# A minibinder against a Cellvibrio cupin domain

The starting design was an 80-residue minibinder that laid its four-stranded sheet against the loops of a cupin type-2 domain-containing protein from Cellvibrio sp. 79.

Target sequence: MQPQALFFRADGKIPNNSSLPVLIYRKVLSPNTADKDKIFKKHFEKSGWRGMWTGFIFDYHHFHTNTHEALAIAKGHVRVMIGGDAGKEIDLEAGDLIVLPVGTGHKMVTSSENLVVVGAYPPGHEDYNICKSITECPDAQEEISNLALPENDPFYGTPEPLRSFWQN

Starting binder sequence: MSEVEKNLPEILKKAYEKFLEEAKDMPDFARIRVQMDLPKPLDVKVQAEFRKIGGEWVLRVIRIRDKKTGEVLFEFNAYQ

On strand 1, binder R31 and R33 formed backbone hydrogen bonds with target M52 and T54, while their side chains lay among the target's aromatic residues W53, F56, F58 and Y128. Around them, binder R51 formed a salt bridge with target D127, binder R63 and R65 with target D59, and binder E75 with target K132.

All structures and outcomes described here came from computation, and none was checked by experiment. Each step mutated the parent sequence, meaning the best design up to that point, and was judged against it.

## The rim of the sheet and the C-terminal tail

Step 1, Q to R at position 35, left predicted affinity about the same. The glutamine, on strand 1, had rested against target F56. Arginine kept that contact, reached target M108 and hydrogen-bonded to S111, but the extra reach brought no clear gain, and the parent sequence stayed as it was.

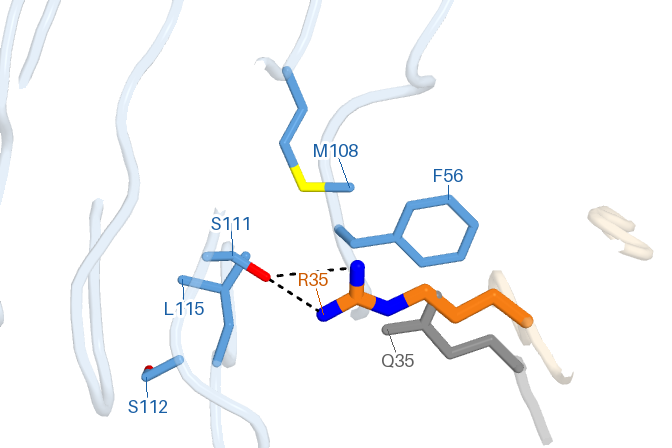
Q to R at position 35 near target F56, M108 and S111, with the old side chain gray, the new one orange and the target's residues blue. Each close-up shows one of several predicted models, with close polar atoms joined by dashes; the text follows the consensus of the predictions, so the two can differ.

In step 2, Q to W at position 47 ranked lower. This strand 2 glutamine had lain against target F56 and hydrogen-bonded to D59. The mutant could not be placed on the target with confidence, so any explanation is tentative, but a rigid indole may have been too bulky to take over both roles.

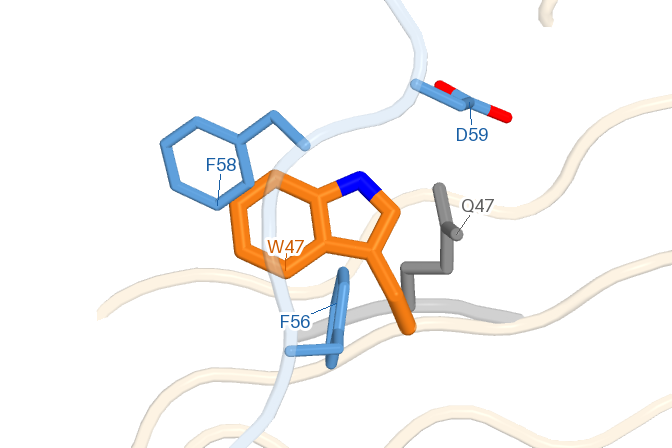
Q to W at position 47, with target F56, F58 and D59.

Step 3 changed Y to M at position 79 and gave a poorer predicted binder. The tyrosine, in the C-terminal tail, had covered target Y128 and I130. The methionine variant had no reliable binding mode, perhaps because a flexible chain could not replace the broad face of the ring.

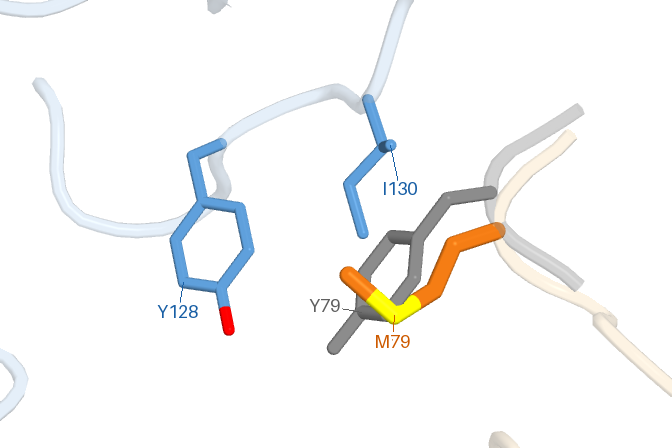
Y to M at position 79, with target Y128 and I130.

N to E at position 77, in step 4, was predicted to be harmful. The asparagine, on strand 4, had only grazed target Y60 and I130, and the mutant's placement was uncertain. Bringing a charge close to those largely nonpolar side chains may have been costly.

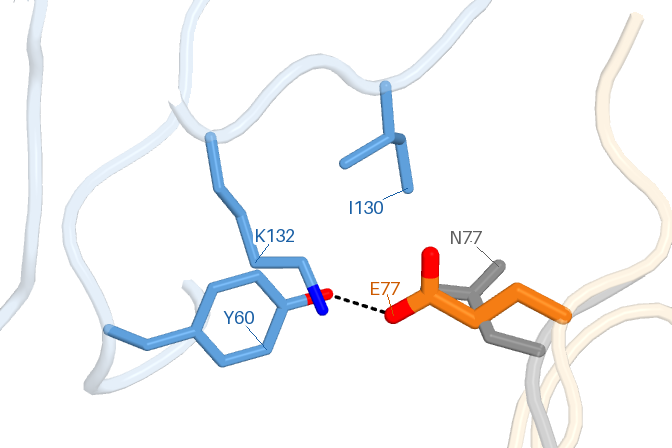
N to E at position 77, beside target Y60, I130 and K132.

Step 5, N to F at position 77, also ranked lower. A phenyl ring might seem a natural partner for target Y60 and I130, yet again no dependable complex emerged. Since both an acid and an aromatic fared worse, charge could not be the whole story. The position may favor a small side chain, though the asparagine's faint contacts did not settle this.

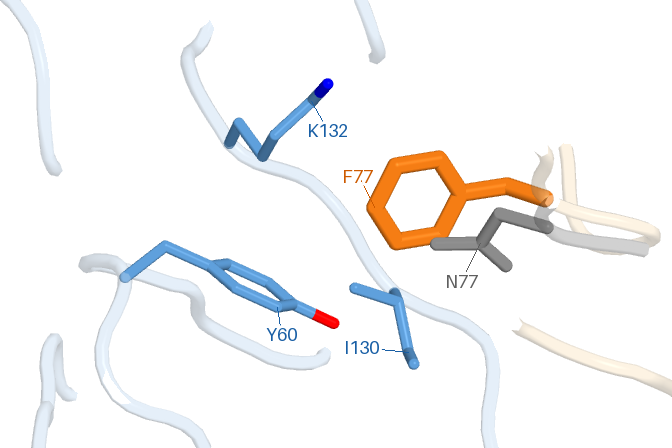
N to F at position 77, beside target Y60, I130 and K132.

In step 6, R to Q at position 51 was predicted to be harmless, though it did not displace the parent sequence. The strand 2 arginine had formed a salt bridge with target D127, whereas glutamine merely brushed E126 and D127. Binder Q47 also lost its hydrogen bond to target D59. The bridge apparently contributed little, as is common for ion pairs exposed to water.

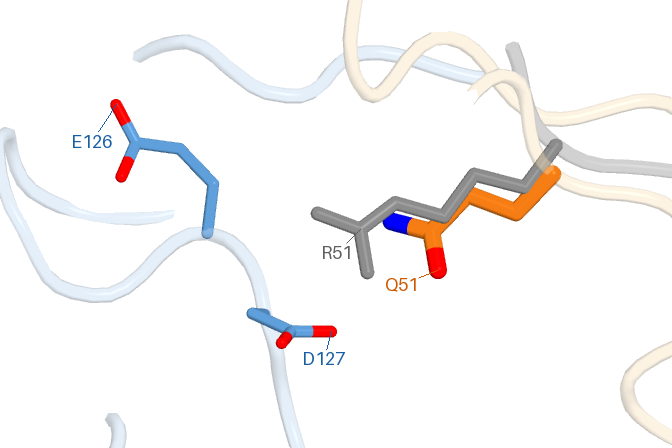
R to Q at position 51, with target E126 and D127.

With Q to E at position 80, in step 7, predicted affinity decreased. The terminal glutamine had made only glancing contact with target I130, K132 and E136. Repulsion between the new carboxylate and target E136 was a plausible cause, but the mutant's position was too uncertain to show it.

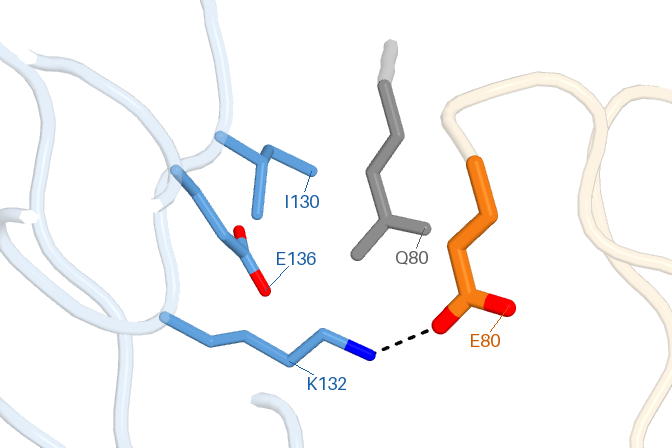
Q to E at position 80, near target I130, K132 and E136.

Step 8, E to I at position 75, produced a poorer predicted binder. The strand 4 glutamate had paired with target K132, which isoleucine cannot do, and the mutant found no convincing orientation. This salt bridge seemed to matter more than the one at position 51. The starting design was still the parent sequence.

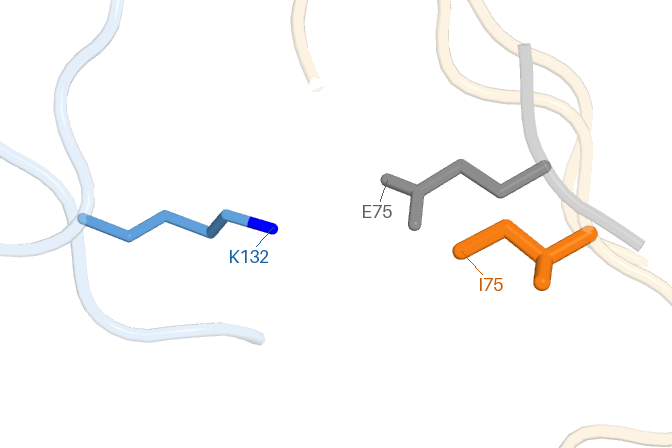
E to I at position 75, opposite target K132.

## The loop before strand 1 and the flanks of the interface

In step 9, M to F at position 26 ranked higher and became the parent sequence. The methionine, in the loop before strand 1, had made no persistent contact with the target, while phenylalanine settled against target D37 and T54. Its neighbors engaged too: binder F29 lay against target K41, and binder D28 formed a salt bridge with that lysine, although it also came close to the like-charged target E45. The ring probably helped seat the whole loop and so widened the interface.

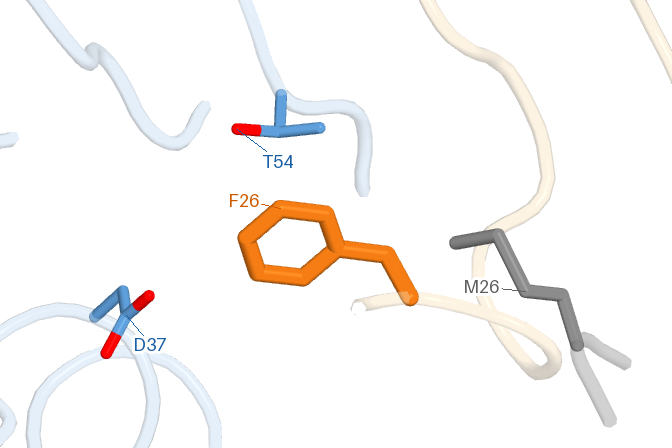
M to F at position 26, with target D37 and T54 and the old binder superimposed on the new pose.

Step 10 repeated Q to R at position 35, and predicted affinity increased. Arginine kept the glutamine's contact with target F56 and added hydrogen bonds to S111 and the backbone of S112. Elsewhere, binder Y79 gained contact with target N129 and a backbone hydrogen bond with I130, and binder D28 was no longer close to target E45. The mutation was carried forward. Since it had been neutral in step 1, its value seemed to depend on how the F26 design sat.

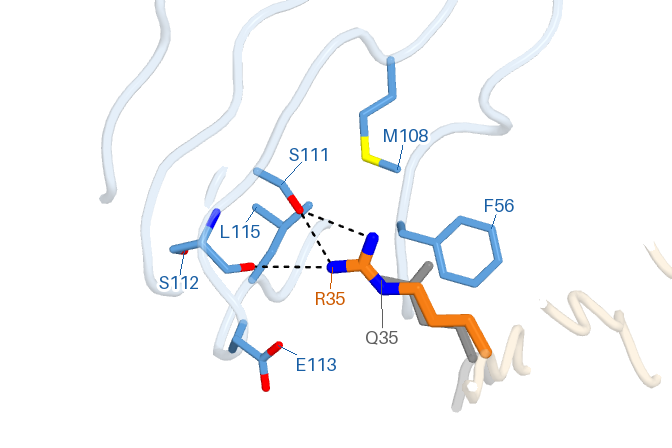
Q to R at position 35, with target F56, M108, S111 and S112.

Q to N at position 80, in step 11, ranked about level with the parent sequence and was not adopted. Here the glutamine had hydrogen-bonded to target E136, while the shorter asparagine only skimmed I130 and E136. That bond looked dispensable, which suggested that the trouble in step 7 had been the added charge.

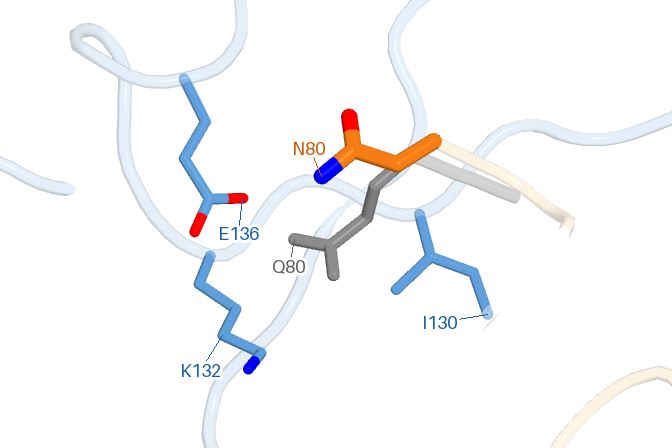
Q to N at position 80, near target I130, K132 and E136.

## The sheet face and the target's aromatic patch

Step 12 combined R to K at position 51 with R to H at position 63, giving a better predicted binder that became the parent sequence. K51 gave up the salt bridge to target D127 and had no lasting contact in this model. On strand 3, R63 had lain against target Y60 but close to the positive K132, and histidine kept the packing without that close pairing of like charges. Binder K45 gained a salt bridge with target D59 and binder R31 gained contacts with target G51 and M52, while binder F26 and F29 lost some packing. Relief of repulsion was a reasonable explanation, but neither mutation was tried alone, so the gain belonged to the pair.

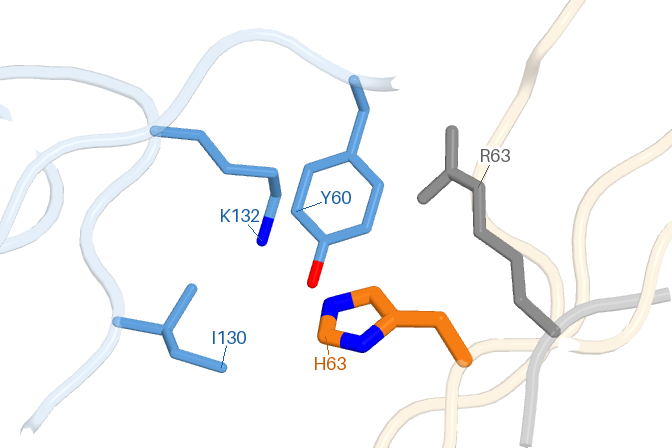
R to H at position 63, with target Y60, I130 and K132.

In step 13, V to F at position 61 together with Q to R at position 80 ranked far lower. The strand 3 valine had touched target Y128, whereas phenylalanine pressed against F58, Y60 and I130. R80 exchanged the glutamine's contact with target N129 for a hydrogen bond to the backbone of E136. Binder F26 and F29 gained packing, but binder E49 lost its packing against target Y128, and binder R31 against target G51 and M52. This step alone could not apportion the loss.

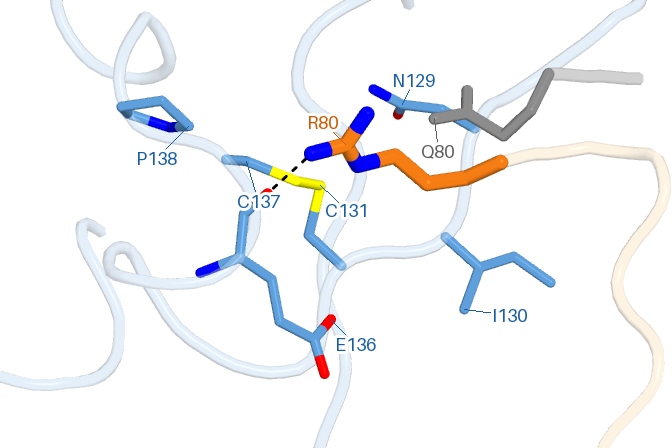
Q to R at position 80, with target N129, I130 and E136.

Step 14, E to M at position 49, was predicted to be very harmful. The strand 2 glutamate had both leaned against target Y128 and hydrogen-bonded to it, while methionine hardly reached it. Binder V61 also lost contact with that tyrosine, binder Q47 lost a hydrogen bond to the backbone of target D59, and binder E75 came close to the acidic target E136. A carboxylate is a good acceptor for a tyrosine hydroxyl, and this one probably helped hold the sheet in register.

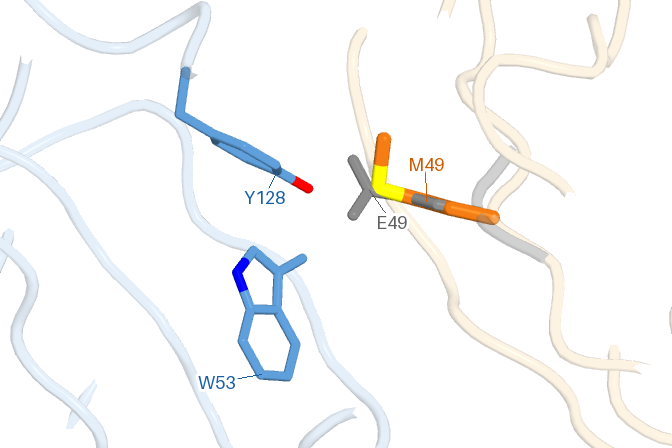
E to M at position 49, with target W53 and Y128.

Step 15 made V to F at position 61 alone, and predicted affinity decreased sharply. The ring again traded target Y128 for F58, Y60 and I130, and binder R31 and E49 lost the same packing as in step 13. New contacts elsewhere, including a salt bridge from binder K51 to target D127, did not compensate. Phenylalanine was therefore enough to cause a large loss, probably by crowding a space suited to valine, and the effect of R80 remained unknown.

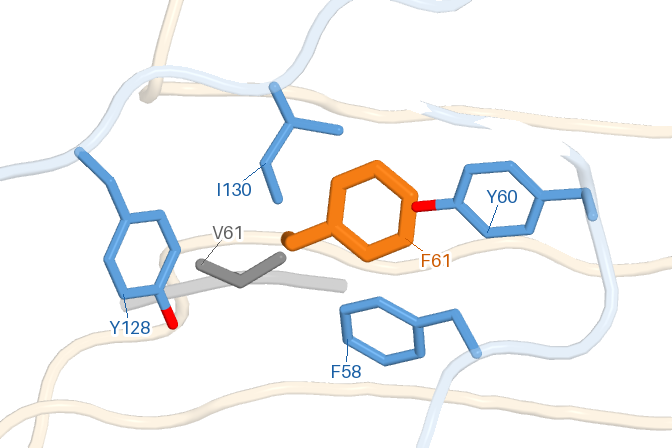
V to F at position 61, among target F58, Y60, Y128 and I130.

I to Y at position 32, in step 16, was predicted to be helpful and entered the parent sequence. Both residues, on strand 1, scarcely met target T54, so direct contact did not explain the gain. Binder E22, on helix 1, acquired a hydrogen bond to target T54, and binder F26 gained packing with target D37 and V116, although binder R31 and E49 lost some of theirs. The tyrosine may have acted indirectly, adjusting how the helix and loop met the target.

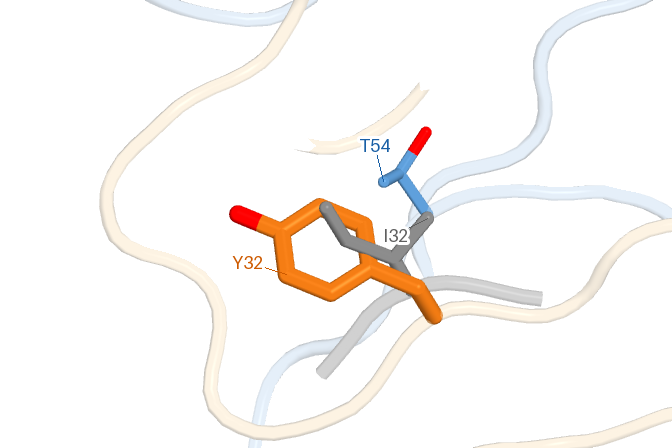
I to Y at position 32, near target T54.

Step 17, R to Q at position 33, gave a much poorer predicted binder. Glutamine preserved the packing with target W53, F56 and F58 and the hydrogen bonds to the backbone of T54 and F56, but lost the one to Y128. Binder E22, D28 and A30 also lost contacts, with target T54, K41 and G51 respectively. Arginine's reach probably mattered, as may the attraction between its positive guanidinium and the surrounding rings.

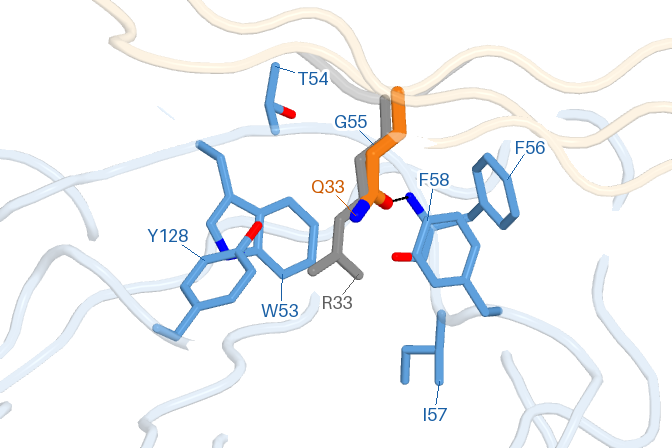
R to Q at position 33, among target W53, F56, F58 and Y128.

In step 18, E to Y at position 49 with Y to F at position 79 ranked far lower. Y49 lost the hydrogen bond to target Y128 and sat only loosely near W53, F58 and Y128. F79 kept contact with target Y128 but shifted from N129 and I130 toward D127. Binder R31 and V61 gained packing, while binder E22 lost its bond to target T54 and binder A30 its backbone pairing with target M52. The result was consistent with a need for the glutamate, as in step 14, but the two mutations could not be separated.

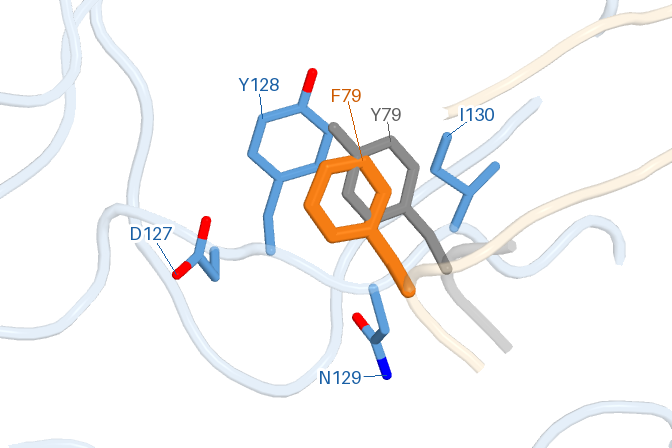
Y to F at position 79, with target D127, Y128, N129 and I130.

## What the target wants from a binder

The best design came from step 16. It ranked far higher than the start, with a confidently predicted interface, and carried F26, Y32, R35, K51 and H63.

Final binder sequence: MSEVEKNLPEILKKAYEKFLEEAKDFPDFARYRVRMDLPKPLDVKVQAEFKKIGGEWVLRVIHIRDKKTGEVLFEFNAYQ

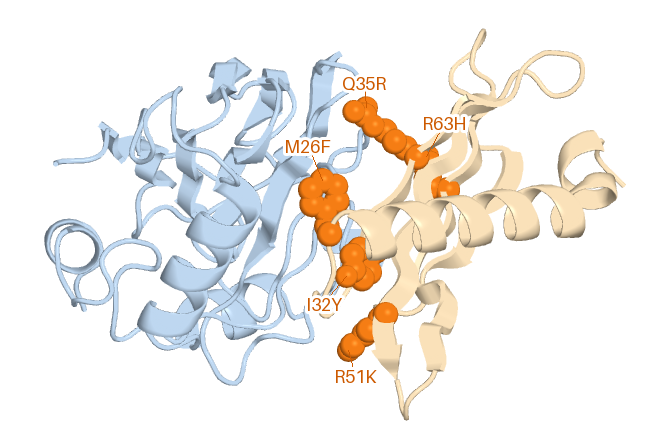
The final complex, with the target pale blue, the binder pale orange and the side chains that differ from the start as orange spheres.

The predictions favored a binder that paired its backbone with target M52 and T54 and met the aromatic patch with long polar side chains. Binder R33 and E49, both hydrogen-bonded to target Y128, appeared central, with a compact valine at position 61. Binder R31 contacted the same region but was never varied. Around this core, the models preferred glutamine at position 47 for target D59, glutamate at 75 for target K132, and tyrosine at 79 over target Y128 and I130.

The predicted gains lay mostly at the edges: phenylalanine at position 26 to seat the loop, arginine at 35 to reach target S111 and S112 once F26 was present, and tyrosine at 32, apparently acting indirectly. Lysine at 51 and histidine at 63 were favored as a pair, and the salt bridge to target D127, though present in the final model, seemed optional.

The predictions argued against large aromatics at binder positions 47, 61 and 77, against glutamate at 77 or 80, and above all against giving up the hydrogen bonds to target Y128. Although this target surface was rich in rings, nonpolar replacements facing them consistently lowered predicted affinity.